# Nanobody variants against a DUF2283 domain-containing protein

The target was a DUF2283 domain-containing protein from Chloroflexota.

Target sequence: MWFATRTRRWSHPWLGRSDMARATYDPDADILYVMLRDGEKIERQTFLDDLRVIDHSATGVVVGVEFMCASEGVDLGDVPFARQVEDLIGRSGHSFRILV

Starting nanobody, numbered sequentially like the target: EVQLVESGGGVVQPGGSLRLSCAASGFTFSIYIMYWYRQAAGIERELIASISRRGRAKYVDSVKGRFTISRDNSENTMYLQMNSLRAEDTGLYYCAKLNIRPGETMDVNDVTHYWGQGTLVTVSS

Predicted starting complex, target first:
Amino acid sequence: MWFATRTRRWSHPWLGRSDMARATYDPDADILYVMLRDGEKIERQTFLDDLRVIDHSATGVVVGVEFMCASEGVDLGDVPFARQVEDLIGRSGHSFRILV
Amino acid sequence: EVQLVESGGGVVQPGGSLRLSCAASGFTFSIYIMYWYRQAAGIERELIASISRRGRAKYVDSVKGRFTISRDNSENTMYLQMNSLRAEDTGLYYCAKLNIRPGETMDVNDVTHYWGQGTLVTVSS
């Protein structure tokens, strides 16, 4: 994890303090949260339905995506940045069925 | 107009049972997560159970094994079967849903729960 000048590698691995995009899962609530921008304030929300919420900053930047009932399937239809979201979910340490 | 109407509350002795109903109208019930909350005197409303659109139930620890949430999407009705009732279960019971417009971007301050008026459950000897 280290790099030549261009490729990366290598900011310090303790990056939790620096706005890291990641997916986290609360199994008690059955909520999967994909954070695309750390530290941004959520000002607006788009409900695709009551299971899928897109969080926006005041300037309209997508901050994250919330998936309720994630153990029953995760539907990425109409989710912005869906490729990045799916990749982050795959790195979360939890397994989810992705619905098409 | 969204309406949530709770019923089935009453007075019951400890160890008794009650079945609460929540009749819903004014929205597509079958695609929403539905919630039961309760409020004891002097305390904020607390979530006690939820049920997904597909019927998966979740409970707080204090009611697990005693309460069963269910839904009948053809009747637009959610239920709470309460068994082995205790004095601490006394309170006003509310059904709830999020007050959202699917597909629209909303100010976070405009996202609220829609509540019914509640049904009173009193557990006393």

Every structure and binding effect described here was computed, not measured.

## Round 1: I100D

Engineered into the starting design, the I100D replacement was predicted to loosen binding drastically. Ile100, in the binder's CDR3, had rested against target Phe47, and the aspartate variant could not be placed on the target reliably. A carboxylate was probably a poor substitute for a hydrocarbon beside that aromatic ring, especially with acidic target residues nearby.

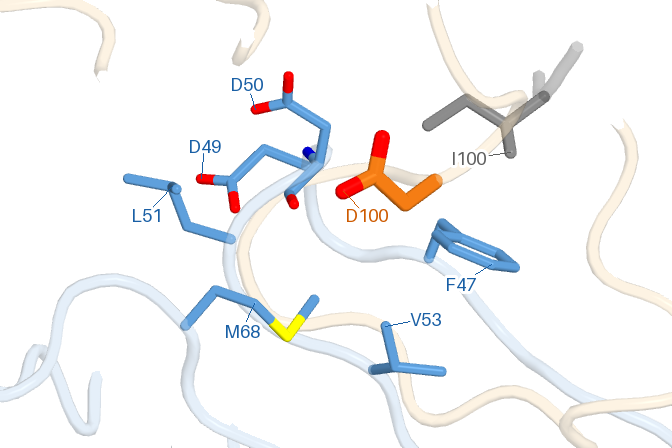
I100D laid onto the earlier design's pose, with the old side chain gray, the new one orange, and target residues including Phe47, Asp49 and Asp50 blue. Throughout, dashed lines are the polar contacts of just the one model drawn; the text follows the consensus of the predictions, so the two can differ.

## Round 2: T105Y

What T105Y produced was far weaker predicted binding. Thr105 in CDR3 had lain against target Arg44 and hydrogen-bonded to target Thr46, whereas tyrosine gave no dependable model of the complex. Both side chains carry a hydroxyl, but tyrosine holds it at the far end of a bulky ring, where it likely could not serve the same partner.

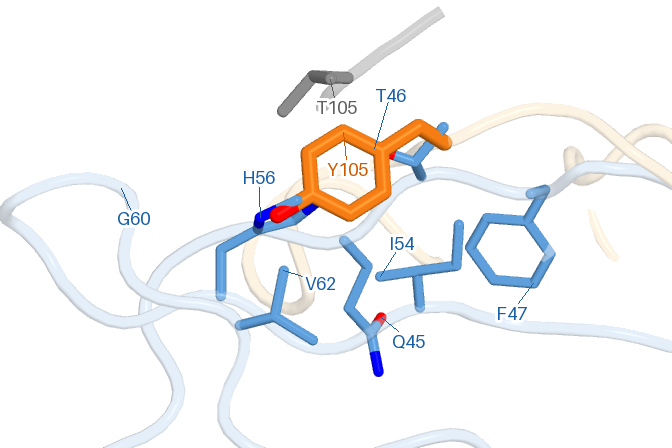
T105Y superimposed on the earlier design's pose, near target Gln45, Thr46, Phe47 and His56.

## Round 3: I33Y

The computed verdict on I33Y was that binding worsened. Ile33 in CDR1 had sat against target Asp50. With tyrosine there, no convincing bound arrangement emerged, so there were no new contacts to inspect. One plausible reading was that the site suited a compact, branched side chain better than a broad ring.

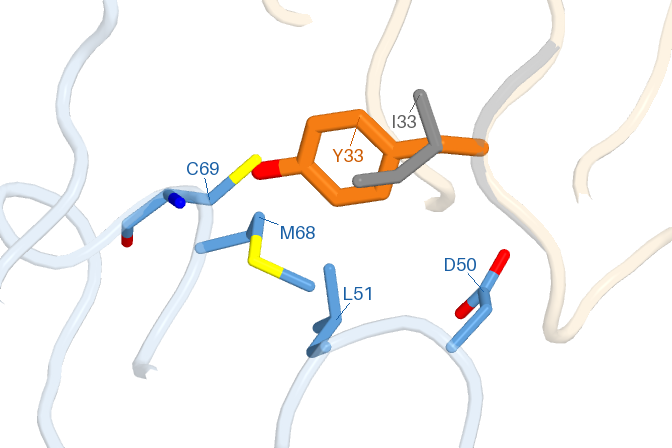
I33Y laid over the earlier design's pose, with target Asp50, Leu51, Met68 and Cys69.

## Round 4: R53V

As for R53V, the binder ended up binding worse in the prediction. Arg53 in CDR2 had only grazed target Asp49, yet the valine variant's position on the target was uncertain. So faint a contact explained little, although a long, positive side chain may have been useful near the target's acidic Asp49 and Asp50.

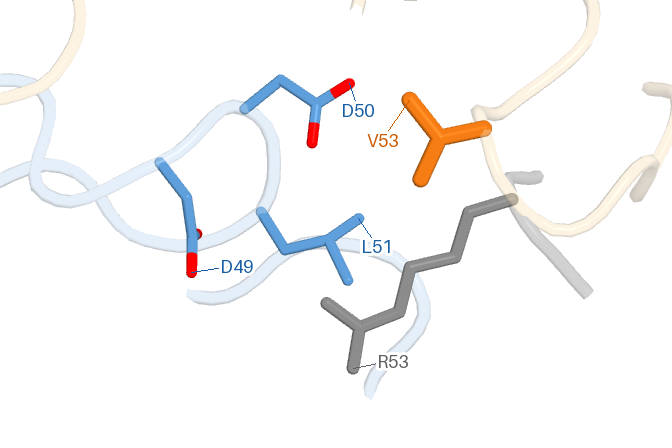
R53V beside target Asp49, Asp50 and Leu51.

## Round 5: R53W+I100R

Built into the current lead, still the starting design, R53W+I100R loosened predicted binding. The pair replaced both the arginine that skimmed target Asp49 and the isoleucine against target Phe47, and no trustworthy complex resulted. Each position had already responded badly to a different replacement, so either change could have been responsible.

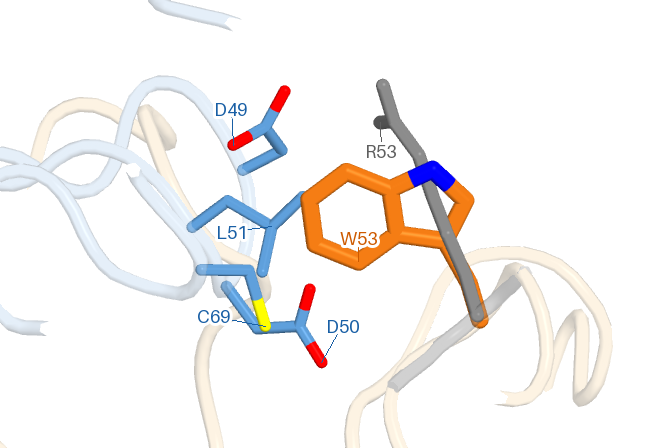
R53W overlaid on the earlier design's pose, with target Asp49, Asp50, Leu51 and Cys69.

## Round 6: R56S

What R56S produced was much tighter predicted binding, and this variant became the current lead. Arg56 in CDR2 had pressed against target Glu72, which the serine only brushed. The binder also shifted on the target, bringing its Ile100 against target Asp49 and its Arg54 close to the similarly charged target Arg97.

Arginine beside glutamate looks attractive on paper, but this pair had shown no salt bridge. The long side chain may instead have kept the binder from settling into a better position.

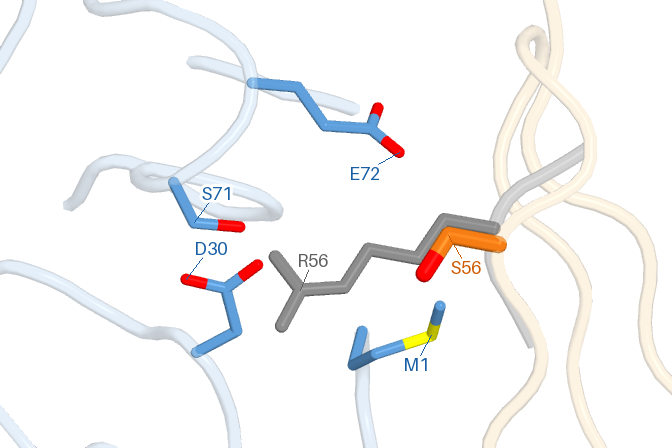
R56S with target Met1, Asp30, Ser71 and Glu72.

## Round 7: N109G

The verdict on N109G was improved binding in the model, and it joined R56S in the current lead. Neither asparagine nor glycine at this CDR3 position kept a lasting contact with the target. Elsewhere, binder Leu98 lost touch with target Phe47, and binder Ile100 with target Asp50. The contacts did not explain the gain; glycine's backbone freedom may have eased the loop's conformation.

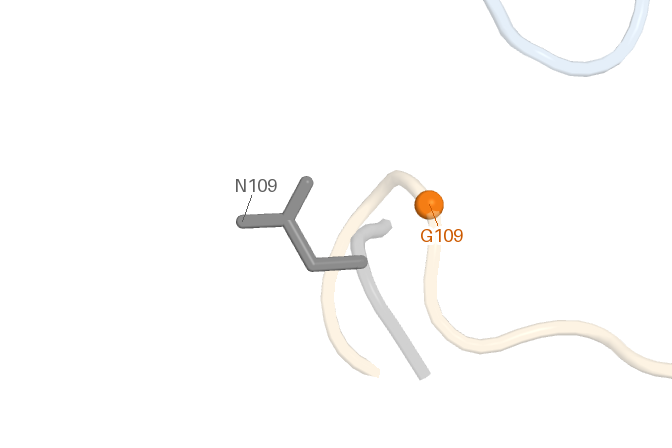
N109G, with no target residue close enough to be drawn.

## Round 8: I33H

With I33H, the binder was predicted to end up binding far worse. In the current lead, Ile33 made a backbone hydrogen bond to target Asp50 and nestled among target Asp50, Leu51 and Cys69. Histidine kept the hydrogen bond but fitted against Leu51 alone, suggesting that a polar ring filled the site poorly.

Binder Arg53 also lost its salt bridge to target Asp50 and its contact with Leu51. New contacts from binder Ser56 to target Glu72 and binder Ile100 to target Asp50 did not compensate.

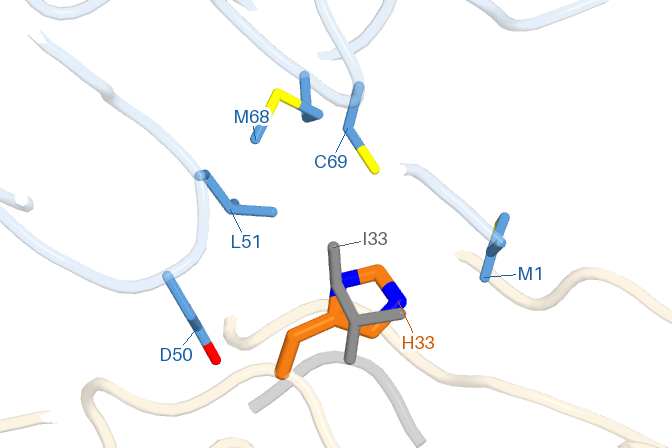
I33H among target Asp50, Leu51, Met68 and Cys69.

## Round 9: K58F+M106I

Introduced into the current lead, K58F+M106I tightened predicted binding, and both were carried forward. In CDR2, Lys58 had touched target Trp2, Ala29 and Asp30, while phenylalanine lay against Asp28 and Ala29. In CDR3, Ile106 kept methionine's main-chain hydrogen bond to target Gln45 and its contact with Phe47.

Binder Ile33 now reached target Met68 and binder Ser52 met target Cys69, although binder Arg53 gave up its Asp50 salt bridge and Leu51 contact. Better nonpolar packing may have outweighed those losses, but neither replacement was tested alone.

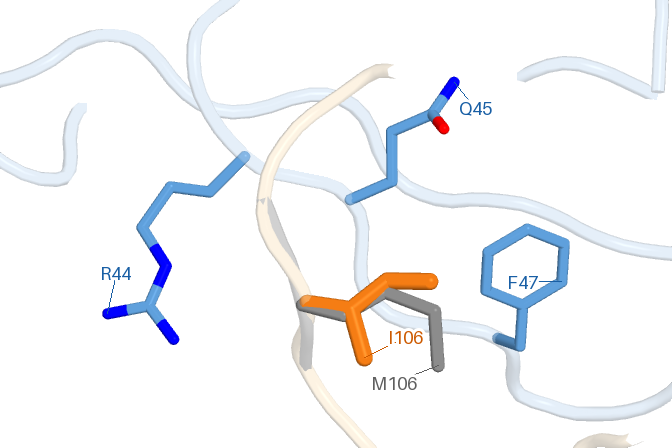
M106I beside target Arg44, Gln45 and Phe47.

## Round 10: V108Y

What V108Y produced was essentially unaltered predicted binding, so valine stayed. Val108 in CDR3 lay along the target from Ile42 to Gln45, with a main-chain hydrogen bond to Glu43. Tyrosine retained that bond and traded contact with target Arg44 for Ala4. The backbone pairing seemed to matter more here than side-chain size.

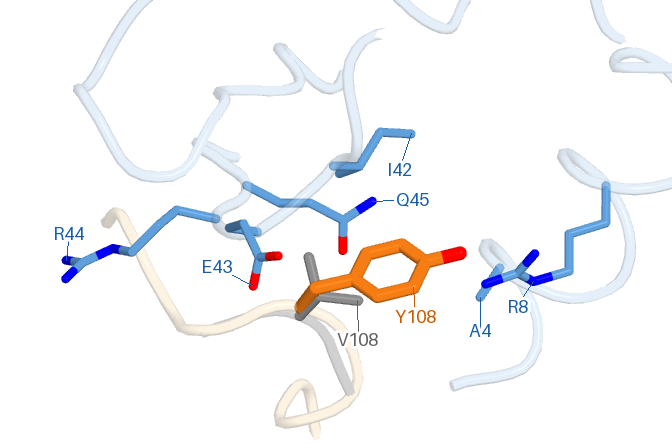
V108Y with target Ala4, Ile42, Glu43, Arg44 and Gln45.

## Round 11: I33F+D107Y

The predicted verdict on I33F+D107Y was sharply worsened binding. Phe33 kept most of isoleucine's contacts but lost target Cys69. In CDR3, Asp107 had formed a salt bridge with target Arg44, which tyrosine merely leaned against. Binder Ser52 also lost its contact with target Cys69 and its hydrogen bond to Glu72, while binder Arg54 parted from target Arg97.

A ring at position 33 and a missing charge pair were both plausible costs, and this round could not separate them.

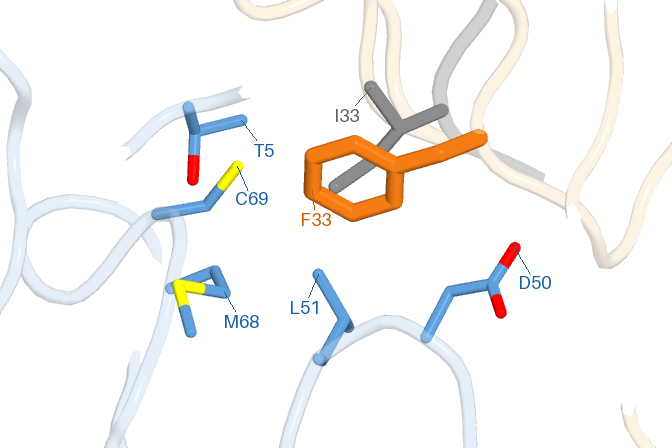
I33F among target Asp50, Leu51, Met68 and Cys69.

## Round 12: F58L

As for F58L, the binder was expected to bind about as well as before, and the current lead stood. Leucine kept phenylalanine's contact with target Ala29 but not Asp28. Binder Arg53 regained target Leu51, while binder Ile33 and Ser52 lost target Met68 and Cys69, respectively. Apparently neither the ring nor those contacts gained in round 9 were essential.

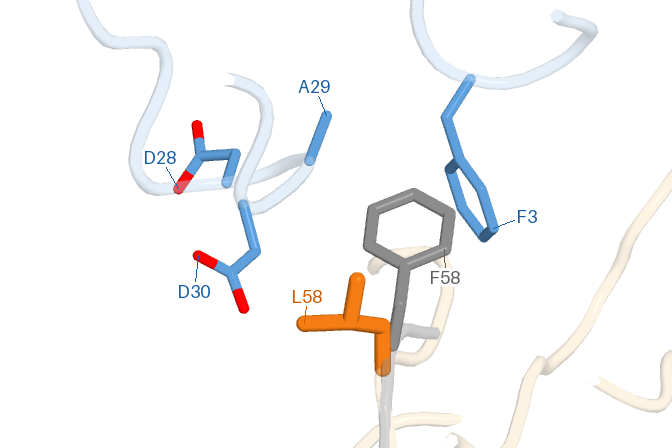
F58L near target Phe3, Asp28, Ala29 and Asp30.

## Round 13: L98D

Placed in the current lead, L98D loosened modelled binding severely. Leu98 in CDR3 had rested against target Asp50, and the variant yielded no reliable bound structure. Aspartate resembles leucine in outline, but it would have set one negative charge against another, probably with little water to screen them.

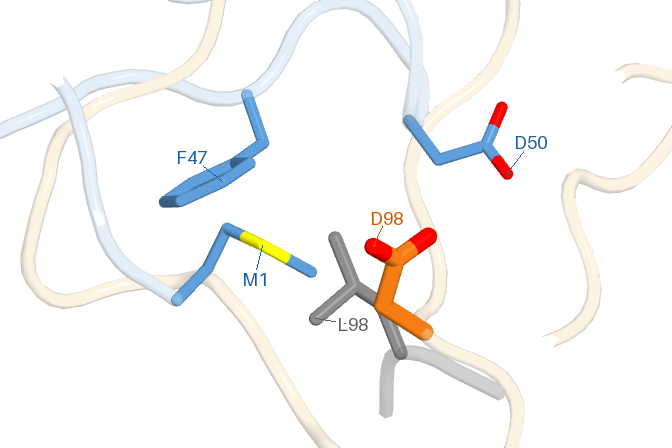
L98D laid onto the earlier design's pose, with target Met1, Phe47 and Asp50.

## Round 14: F58I

What F58I produced was much the same predicted binding, and phenylalanine was retained. Isoleucine still touched target Ala29 and exchanged Asp28 for Trp2. Phenylalanine, leucine and isoleucine had all reached Ala29 and fared alike, suggesting that this spot accepted several hydrophobic shapes.

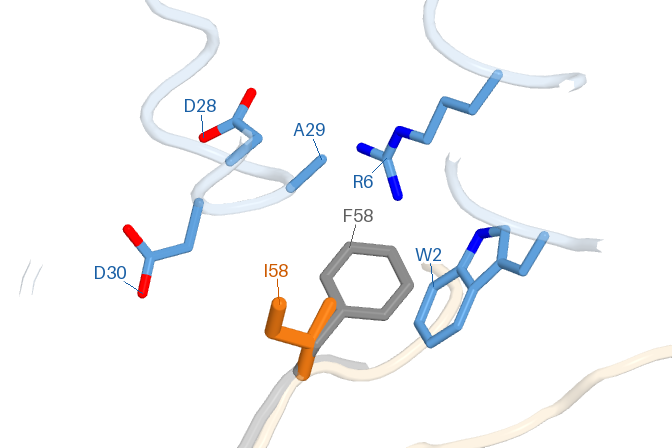
F58I near target Trp2, Asp28, Ala29 and Asp30.

## Round 15: I100F+T105I

For I100F+T105I, the computed verdict was worsened binding. Phe100 touched target Phe47, Asp49 and Asp50 just as isoleucine had. Ile105 stayed against target Arg44 but lost threonine's contact and hydrogen bond with Thr46. Binder Glu104 also lost its main-chain hydrogen bond to target Phe47, and binder Tyr32 left target Asp50.

The missing threonine hydroxyl was a reasonable suspect, consistent with round 2, but the extra bulk at position 100 could also have contributed.

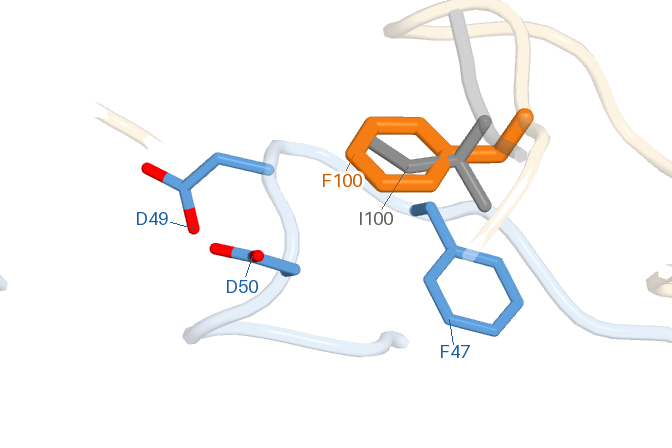
I100F beside target Phe47, Asp49 and Asp50.

## Round 16: R54L

With R54L, the binder ended up with about the same predicted affinity, and the replacement was not kept. Leucine preserved this CDR2 position's contact with target Glu72 and removed the positive charge near target Arg97, while binder Tyr32 lost contact with target Asp50. Any repulsion between the arginines was probably mild.

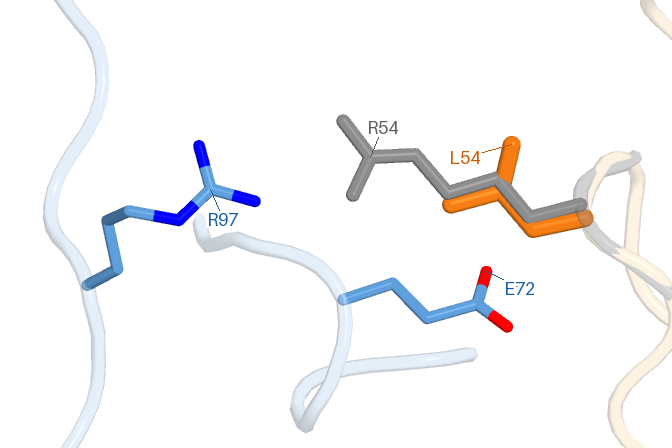
R54L with target Glu72 and Arg97.

## Round 17: L98W+V111Y

Engineered into the current lead, L98W+V111Y was predicted to loosen binding. Leu98 had touched target Asp50, and tryptophan added Met1, Phe3 and Phe47. Val111, also in CDR3, had touched target Phe47, and tyrosine added Met1, Ala4 and a hydrogen bond to the backbone of Trp2.

The broader contacts did not account for the loss. Fitting large rings against the target's N-terminal segment may have carried a cost, though neither could be singled out.

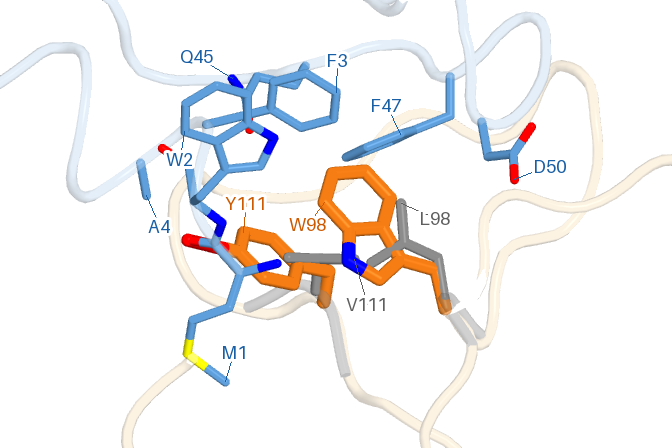
L98W+V111Y with target Met1, Trp2, Phe3, Ala4, Phe47 and Asp50.

## Round 18: I31V

What I31V produced was practically unchanged binding in the model, and isoleucine remained. Either side chain at this CDR1 position made only glancing contact with target Asp50, so trimming away a carbon presumably removed little that the interface used.

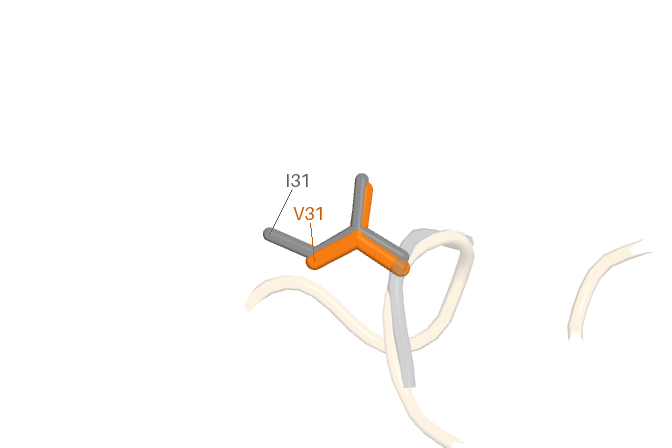
I31V, with no target residue near enough to appear.

## Round 19: R54K

The verdict on R54K was that predicted binding held steady, leaving the current lead in place. Lysine maintained the contact with target Glu72 without arginine's close approach to Arg97, and binder Ile33 lost touch with target Met68. Since leucine had fared similarly, charge at position 54 appeared to matter little.

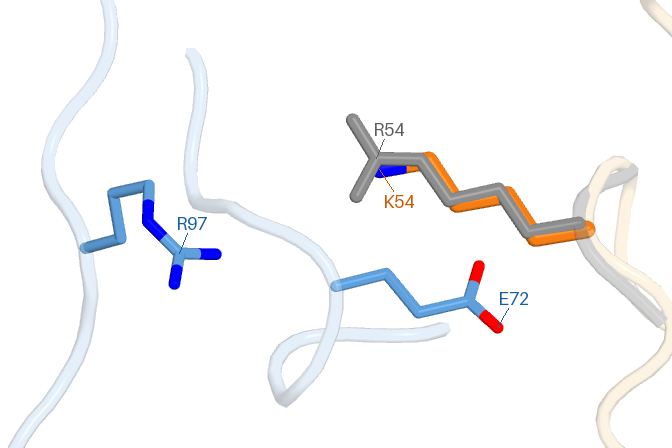
R54K with target Glu72 and Arg97.

## The best design: R56S+K58F+M106I+N109G

The variant from round 9 ranked best overall, with a confidently modelled interface and far better predicted binding than the starting design.

Final sequence: EVQLVESGGGVVQPGGSLRLSCAASGFTFSIYIMYWYRQAAGIERELIASISRRGSAFYVDSVKGRFTISRDNSENTMYLQMNSLRAEDTGLYYCAKLNIRPGETIDVGDVTHYWGQGTLVTVSS

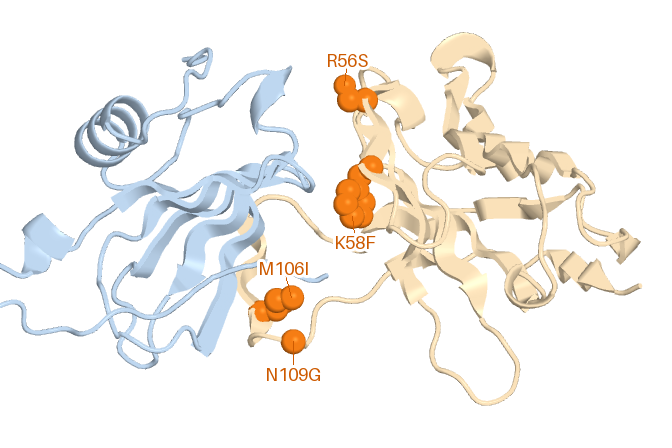
The whole final complex, with the target pale blue, the binder pale orange and the side chains changed by R56S+K58F+M106I+N109G as orange spheres.

## What this target wanted from a binder

The predictions favored a CDR3 running along the target strand from Glu43 to Phe47, held by main-chain hydrogen bonds from binder Gly103, Glu104, Ile106 and Val108. Along that stretch, the best design offered a small hydroxyl side chain at 105 for target Thr46 and an acid at 107 for target Arg44, though the acid's role was never isolated. Aliphatic residues at 100, 106 and 111 gathered around target Phe47, and glycine was preferred to asparagine at 109.

Around target Asp50 and Leu51, the models favored isoleucine at binder position 33 and leucine at 98. In CDR2, the clearest preference was for a small serine over arginine at 56; in the final model, both Ser52 and Ser56 hydrogen-bonded to target Glu72. Arginine beat valine at 53 in the starting design, although its salt bridge was absent from the best one. Position 58 accepted several hydrophobic residues, and positions 31, 54 and 108 tolerated the replacements tried.

The predictions argued against rings at 33, aspartate at 98 or 100, tyrosine at 105, and large aromatics at 98 and 111 together. At the center of this interface, they generally favored compact side chains over added bulk, even when the bulk reached more of the target.